# Editing a helical minibinder against a Chloroflexota UPF0102 protein

The target is the UPF0102 protein XU10_C0007G0067 from an unclassified Chloroflexota bacterium, and the sequence used may be one domain of it. Its site combines an arginine-rich helix, a neighboring strand and nearby loops.

Target sequence: MGGMNDTSPADRRTLRRRRGDEAEALAARHLTERGWTILATQLRVGRDEVDLLALEPGPPPTIVVVEVRSRSDARYGAQEERVDARKLRCLYRAAAALRIAGRSADGTLLPRGPWRVDLVSVDLAAADGSHDGRPMARVRHLRGLIPP

Starting binder, 94 residues: HRRRRRRRRLARFLERLYARLMRYLASASSSSSSSSAVSFDEEDLAGIDRLPTRRDRRRLRRALRAIKSGGPDAVERADRFLVLAMALLMRLEQ

The two are predicted to dock like this:
């Protein structure tokens, strides 16, 4: 009798992690296709975690903390375009710590210049039928999130 | 010109304030009472008037009063204003 253990809590957690990683990969690809350089992924800054740290081309180049959201079923897009106040505080706190340190956790010096916090929202439901990872999924990029 | 100098002065104020708030928050996380470890000089306090909106000026004043009095919301207000200060600094550098 084969076990019916495909619904274990650990399996659900693994699936969510895979979807989150997929969304981050799609976001990173979206940015690099537009000339951005990915400086770090899943970067830990103290107690905070940054999904992507990237460099938007310039003049001047801008260092951007990118929060990645994934949605399988968007409702008017509002949820995918909102970052709650607590998460936004975490993102700005991480950006602040990196700016003061002048380097990432691996010791790489960060360029001087302007900073920004962005949201990239990836609709995985549109891409779910293709497993190719092509960015046929809707990717929305909200620049310059403002603290409430 | 005059606007560029004002922007630079505001940015330096925000950077100093931001660094002080970071130190305050770091010391608060390591001890139960740390309000006496942080002070703001006259230049920092005068910088409040340079903030672009009345809302921002009010938020900073509330945070500073809470930090100075050691009130129960001092850490939370300092954390929220840290975020505001960094956001303003980022916009000024655009």
């Amino acid at each position: 009798m084969g076990g019916m253990n495909d619904t274990s809590p650990a399996d659900r957690r693994t699936l969510r992690r895979r979807r989150g990683d997929e969304a981050e990969a799609l976001a990173a690809r979206h940015l690099t296709e537009r000339g951005w350089t990915i400086l770090a992924t899943q970067l830990r800054v103290g107690r905070d975690e940054v999904d992507l740290l990237a460099l938007e081309p310039g003049p001047p180049p801008t260092i951007v903390v990118v929060e990645v959201r994934s949605r399988s079923d968007a409702r008017y897009g509002a949820q995918e375009e909102r970052v709650d106040a607590r998460k936004l505080r975490c993102l700005y706190r991480a950006a602040a710590a990196l700016r003061i340190a002048g380097r990432s956790a691996d010791g790489t010096l960060l360029p001087r210049g302007p900073w920004r916090v962005d949201l990239v929202s990836v609709d995985l439901a549109a891409a779910d039928g293709s497993h190719d990872g092509r960015p046929m999924a809707r990717v929305r990029h909200l620049r310059g999130l403002i603290p409430p | 010109h005059r606007r560029r100098r004002r922007r630079r002065r505001l940015a330096r104020f925000l950077e100093r304030l931001y660094a002080r708030l970071m130190r305050y928050l770091a010391s608060a996380s390591s001890s139960s009472s740390s309000s006496s470890a942080v002070s703001f000089d006259e230049e920092d306090l005068a910088g409040i008037d340079r903030l672009p909106t009345r809302r921002d000026r009010r938020r900073l004043r509330r945070a500073l009063r809470a930090i100075k009095s050691g009130g129960p919301d001092a850490v939370e207000r300092a954390d929220r204003f840290l975020v505001l200060a960094m956001a303003l600094l980022m916009r000024l550098e655009q």

All structures here are predictions, and every outcome rests on scoring them by computer, with nothing measured.

The starting binder lays helix 4 across the target's Arg89, Tyr92, Ala96 and Arg99, reaching the strand from Trp115 to Val117. From binder helix 1, Tyr18 and Met22 rest against target Ile100 and nearby alanines. Each variant is made from, and compared with, the best design so far, called the parent sequence.

## Met90Val

Met90Val, in binder helix 4, scores below the parent sequence. The methionine nestles against the target's Tyr92, Trp115, Arg116 and Val117, whereas the valine variant cannot be placed reliably. A short, branched side chain probably lacks the reach to span the target's helix and strand.

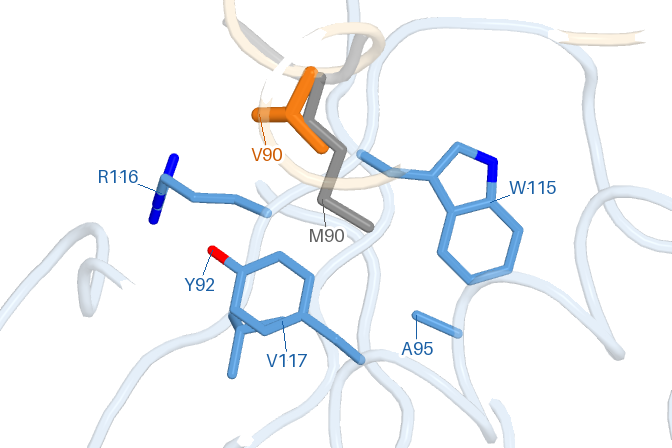
Met90Val near target Tyr92, Trp115, Arg116 and Val117, with the old side chain in gray, the new one in orange and target residues in blue. Each close-up shows one of several predicted models, with close polar atoms joined by dashes; the description keeps to bonds found in a majority of the models.

## Met90Ala

Alanine at the same position also gives a predicted loss, and the binding mode is again uncertain. Alanine suits helices well, so valine's poor fit to a helix is unlikely to be the whole story. Both edits remove the long side chain that lies against target Tyr92 and Trp115.

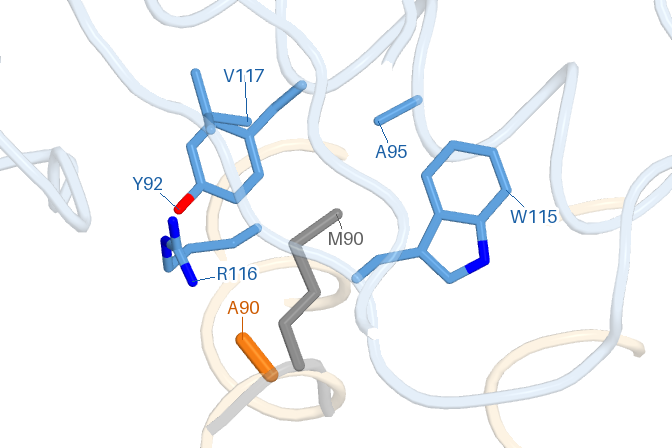
Met90Ala beside target Tyr92, Trp115, Arg116 and Val117.

## Arg80Phe and Glu93Phe

Together, Arg80Phe and Glu93Phe in helix 4 score below the parent sequence. Binder Arg80 sits near the like charge of target Arg89, while binder Glu93 forms a salt bridge with target Arg99 and touches Pro114. No dependable complex emerges. Losing the bridge may outweigh any relief from repulsion, but the effects cannot be separated.

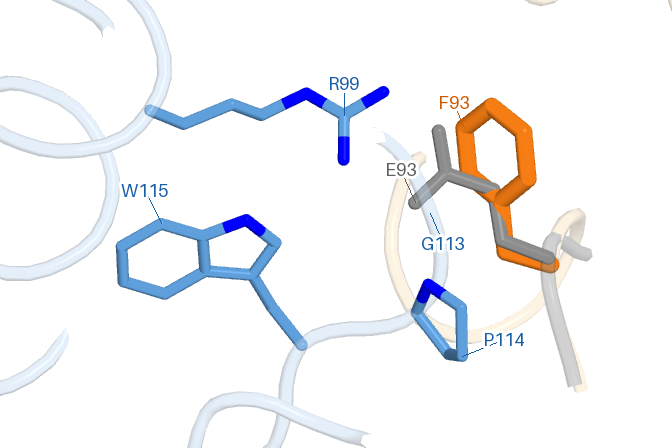
Glu93Phe with target Arg99, Pro114 and Trp115.

## Tyr18Trp and Met90Leu

A predicted loss follows from pairing Tyr18Trp in helix 1 with Met90Leu in helix 4. Binder Tyr18 normally leans on target Ala96 and Ile100, and the variant has no clear docking position. Tryptophan may be too bulky there, or leucine may not reproduce the reach of Met90 toward the target strand.

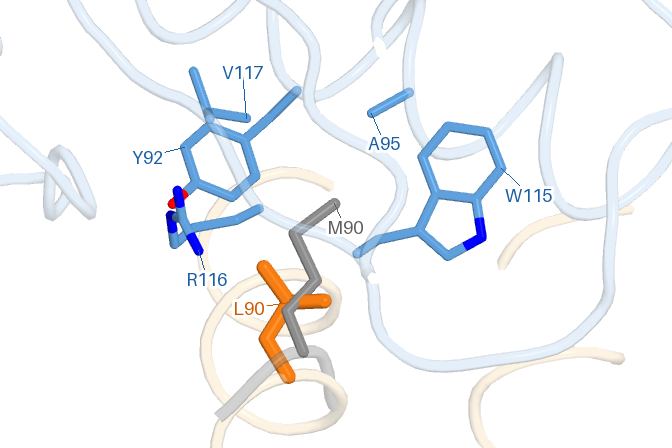
Met90Leu among target Tyr92, Trp115, Arg116 and Val117.

## Met86Thr

Met86Thr scores below the parent sequence. This helix 4 methionine covers target Tyr92, Ala96 and Arg99, and with threonine the placement becomes unreliable. A small, polar side chain probably leaves this largely nonpolar surface poorly covered.

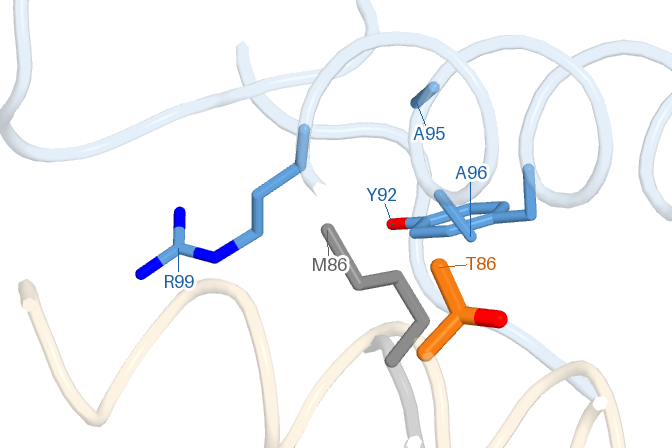
Met86Thr facing target Tyr92, Ala95, Ala96 and Arg99.

## Leu89Ile

Leu89Ile, also in helix 4, brings a large predicted gain and is carried forward. The leucine rests on target Arg99, yet the isoleucine only grazes it. Binder Met90 also loses contact with target Arg116, as does binder Glu93 with target Pro114. These contacts do not explain the gain, though the different branching might change how the helix sits.

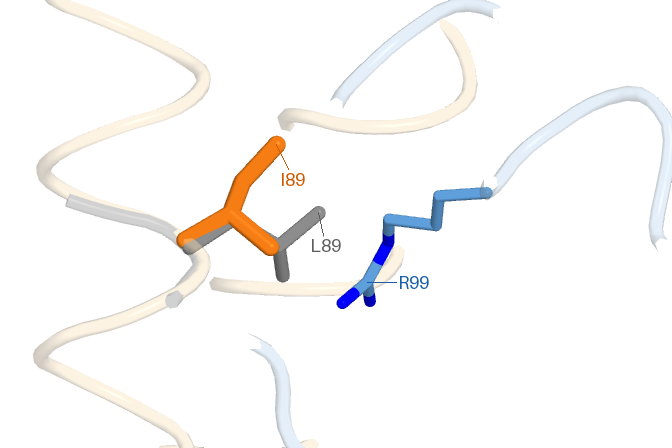
Leu89Ile next to target Arg99.

## Val83Glu and Ile89Leu

The variant combining Val83Glu with Ile89Leu scores far below the parent sequence, and its position on the target is uncertain. Glutamate puts a charge where binder Val83 fits among target Arg89, Tyr92 and Pro147, which could be costly despite the nearby arginine. However, Ile89Leu undoes the previous gain and might account for the drop alone.

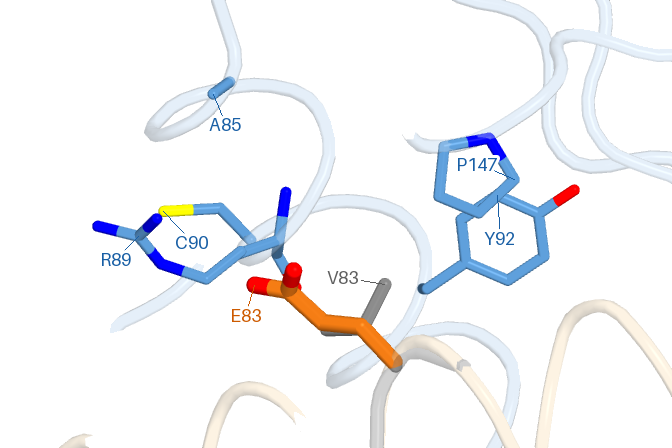
Val83Glu near target Arg89, Tyr92 and Pro147, with the variant laid onto the earlier design's pose.

## Leu84Val and Glu93Leu

Leu84Val with Glu93Leu produces a large predicted loss. Binder Leu84, in helix 4, only brushes target Pro147 and Pro148, whereas binder Glu93 pairs with target Arg99. The variant has no trustworthy pose. Removing the charge is the likelier cause, although the valine may contribute.

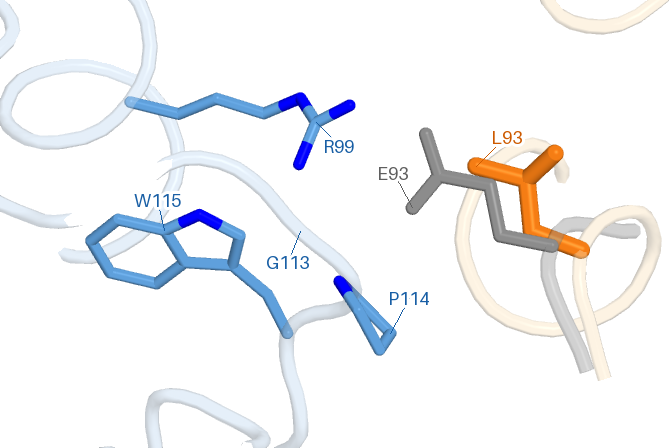
Glu93Leu alongside target Arg99, Pro114 and Trp115.

## Arg59Trp

Arg59Trp, in helix 3, scores about level with the parent sequence and is not kept. The arginine donates a hydrogen bond to the backbone of target Pro148, while the tryptophan makes no lasting contact. That bond to the end of the target chain appears dispensable.

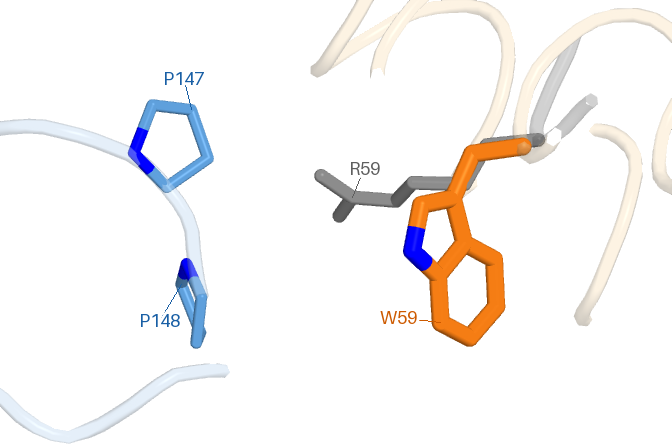
Arg59Trp near target Pro147 and Pro148.

## Asp79Glu

Asp79Glu, in helix 4, scores above the parent sequence and joins Leu89Ile. The aspartate, salt-bridged to target Arg89 and Arg93 at the start, by now barely reaches Arg93, and the glutamate has no consistent target contact. Elsewhere, binder Gln94 gains a hydrogen bond to the backbone of target Trp115. Glutamate keeps the negative charge and generally favors helices more than aspartate, so the benefit may be indirect.

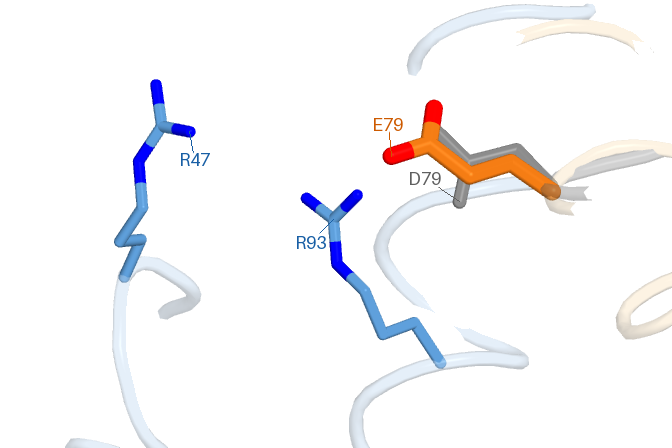
Asp79Glu with target Arg47 and Arg93.

## Ser29Gln

Ser29Gln, in helix 1, gives a predicted loss. Neither side chain contacts the target consistently, but binder Val83 loses its packing against target Pro147. The edit may shift the binder slightly as a whole, though the contacts offer no direct explanation.

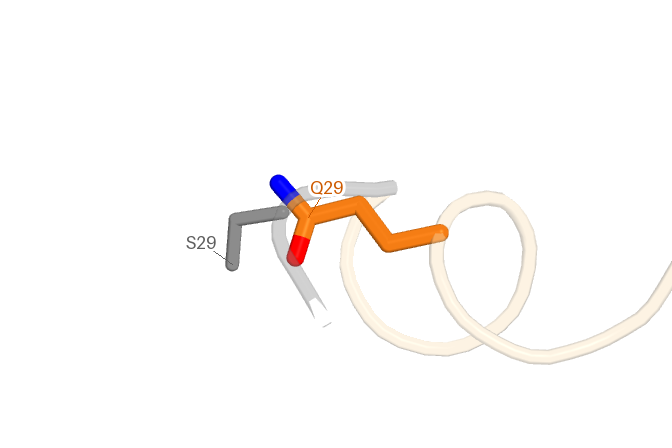
Ser29Gln, with the old binder laid onto the new pose and no target residue close enough to be drawn.

## Glu93Gln

On its own, Glu93Gln falls far below the parent sequence, leaving the binding mode unresolved. Glutamine has nearly the shape of glutamate and can form hydrogen bonds, but it cannot make the salt bridge to target Arg99. This is the clearest evidence that the charge matters, and it fits the losses in the variants with phenylalanine and leucine here.

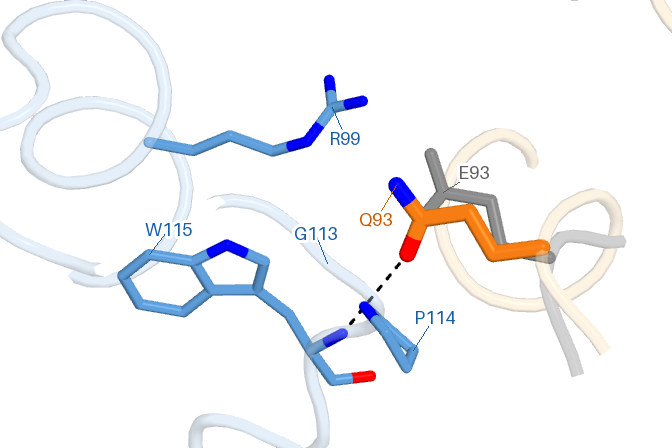
Glu93Gln beside target Arg99, Pro114 and Trp115.

## Arg59His and Met86His

Combining Arg59His and Met86His leads to a large predicted loss. In the parent sequence, Arg59 hydrogen bonds to the backbone of target Pro147 and Pro148, and Met86 lies over target Tyr92, Ala96 and Arg99. The variant finds no convincing placement. Since binder position 59 tolerated tryptophan, suspicion falls on His86, which, like threonine, is more polar than methionine and differently shaped.

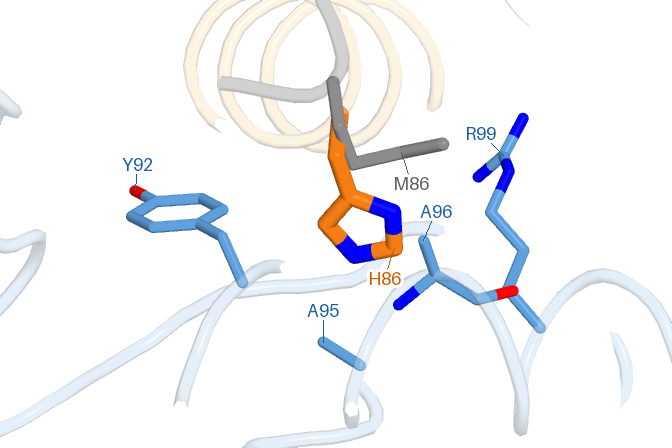
Met86His near target Tyr92, Ala96 and Arg99, with the variant laid onto the earlier design's pose.

## Glu15Arg and Arg91Tyr

Glu15Arg in helix 1 and Arg91Tyr in helix 4 together score far below the parent sequence. Binder Glu15 forms another salt bridge with target Arg99, while binder Arg91 only skims target Ile146. The complex is no longer predicted with confidence. Turning attraction to Arg99 into repulsion is a plausible cause, but neither edit is tested alone.

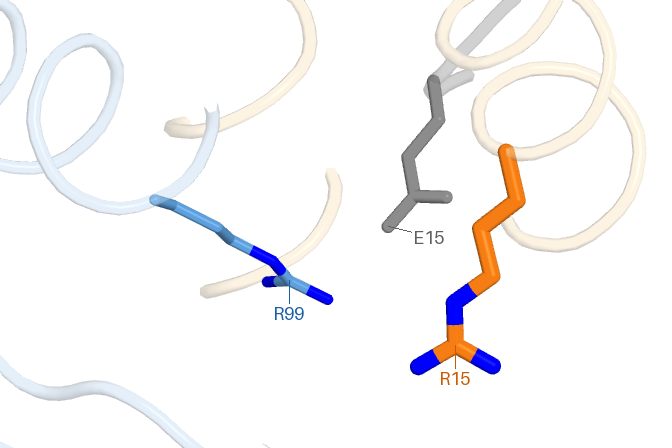
Glu15Arg opposite target Arg99.

## Leu82Ile and Ala87Ser

Leu82Ile and Ala87Ser, both in helix 4, yield a predicted gain and are retained. Ile82 lightly touches target Ala96, where the leucine had no regular contact, and Ser87 stays against target Tyr92 and Pro147 as the alanine did. In helix 1, Glu15 and Ala19 now pack against target Ile100, and Tyr18 hydrogen bonds to the backbone of target Ala96. The bonds from binder Arg59 to target Pro148 and from binder Gln94 to target Trp115 disappear. Closer seating of helix 1 may explain the gain, which cannot be assigned to either edit.

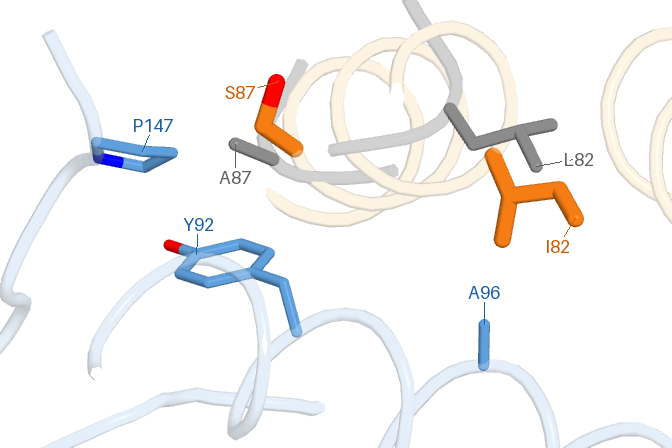
Ala87Ser and Leu82Ile with target Tyr92, Ala96 and Pro147.

## The final design

The best design carries Asp79Glu, Leu82Ile, Ala87Ser and Leu89Ile. It scores far above the starting binder, and its interface is predicted with confidence. In this model, binder Glu79 forms salt bridges with target Arg47 and Arg93, and the contacts of binder Met90 with target Arg116 and binder Glu93 with target Pro114 are present again.

Final sequence: HRRRRRRRRLARFLERLYARLMRYLASASSSSSSSSAVSFDEEDLAGIDRLPTRRDRRRLRRALRAIKSGGPDAVERAERFIVLAMSLIMRLEQ

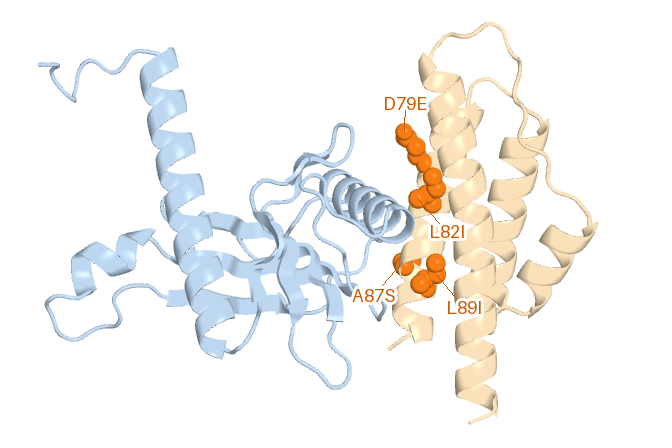
The whole final complex, with the target in pale blue, the binder in pale orange and side chains that differ from the start as orange spheres.

## What this target wants from a binder

The predictions favor long, flexible, nonpolar side chains at the center of helix 4. Binder Met86 covers the target helix around Tyr92 and Ala96, and binder Met90 reaches from Tyr92 to the Trp115 strand. Shortening either is unfavorable. Beside them, binder Val83 and the small Ser87 meet target Tyr92, while Tyr18, Ala19 and Met22 of helix 1 cover the patch formed by target Ala96, Ala97 and Ile100.

Around this core, the predictions favor acidic residues facing the target's arginines. Binder Glu93, opposite target Arg99, has the strongest support. Binder Glu15 shares that partner, though its evidence comes from a paired edit, and glutamate is preferred to aspartate at binder position 79.

At the margins, the models favor conservative edits, above all isoleucine at binder position 89, and also Ile82 together with Ser87. What they disfavor is trimming the central methionines or removing negative charge near target Arg99. Even a position away from the interface, such as binder Ser29, is not necessarily free to change.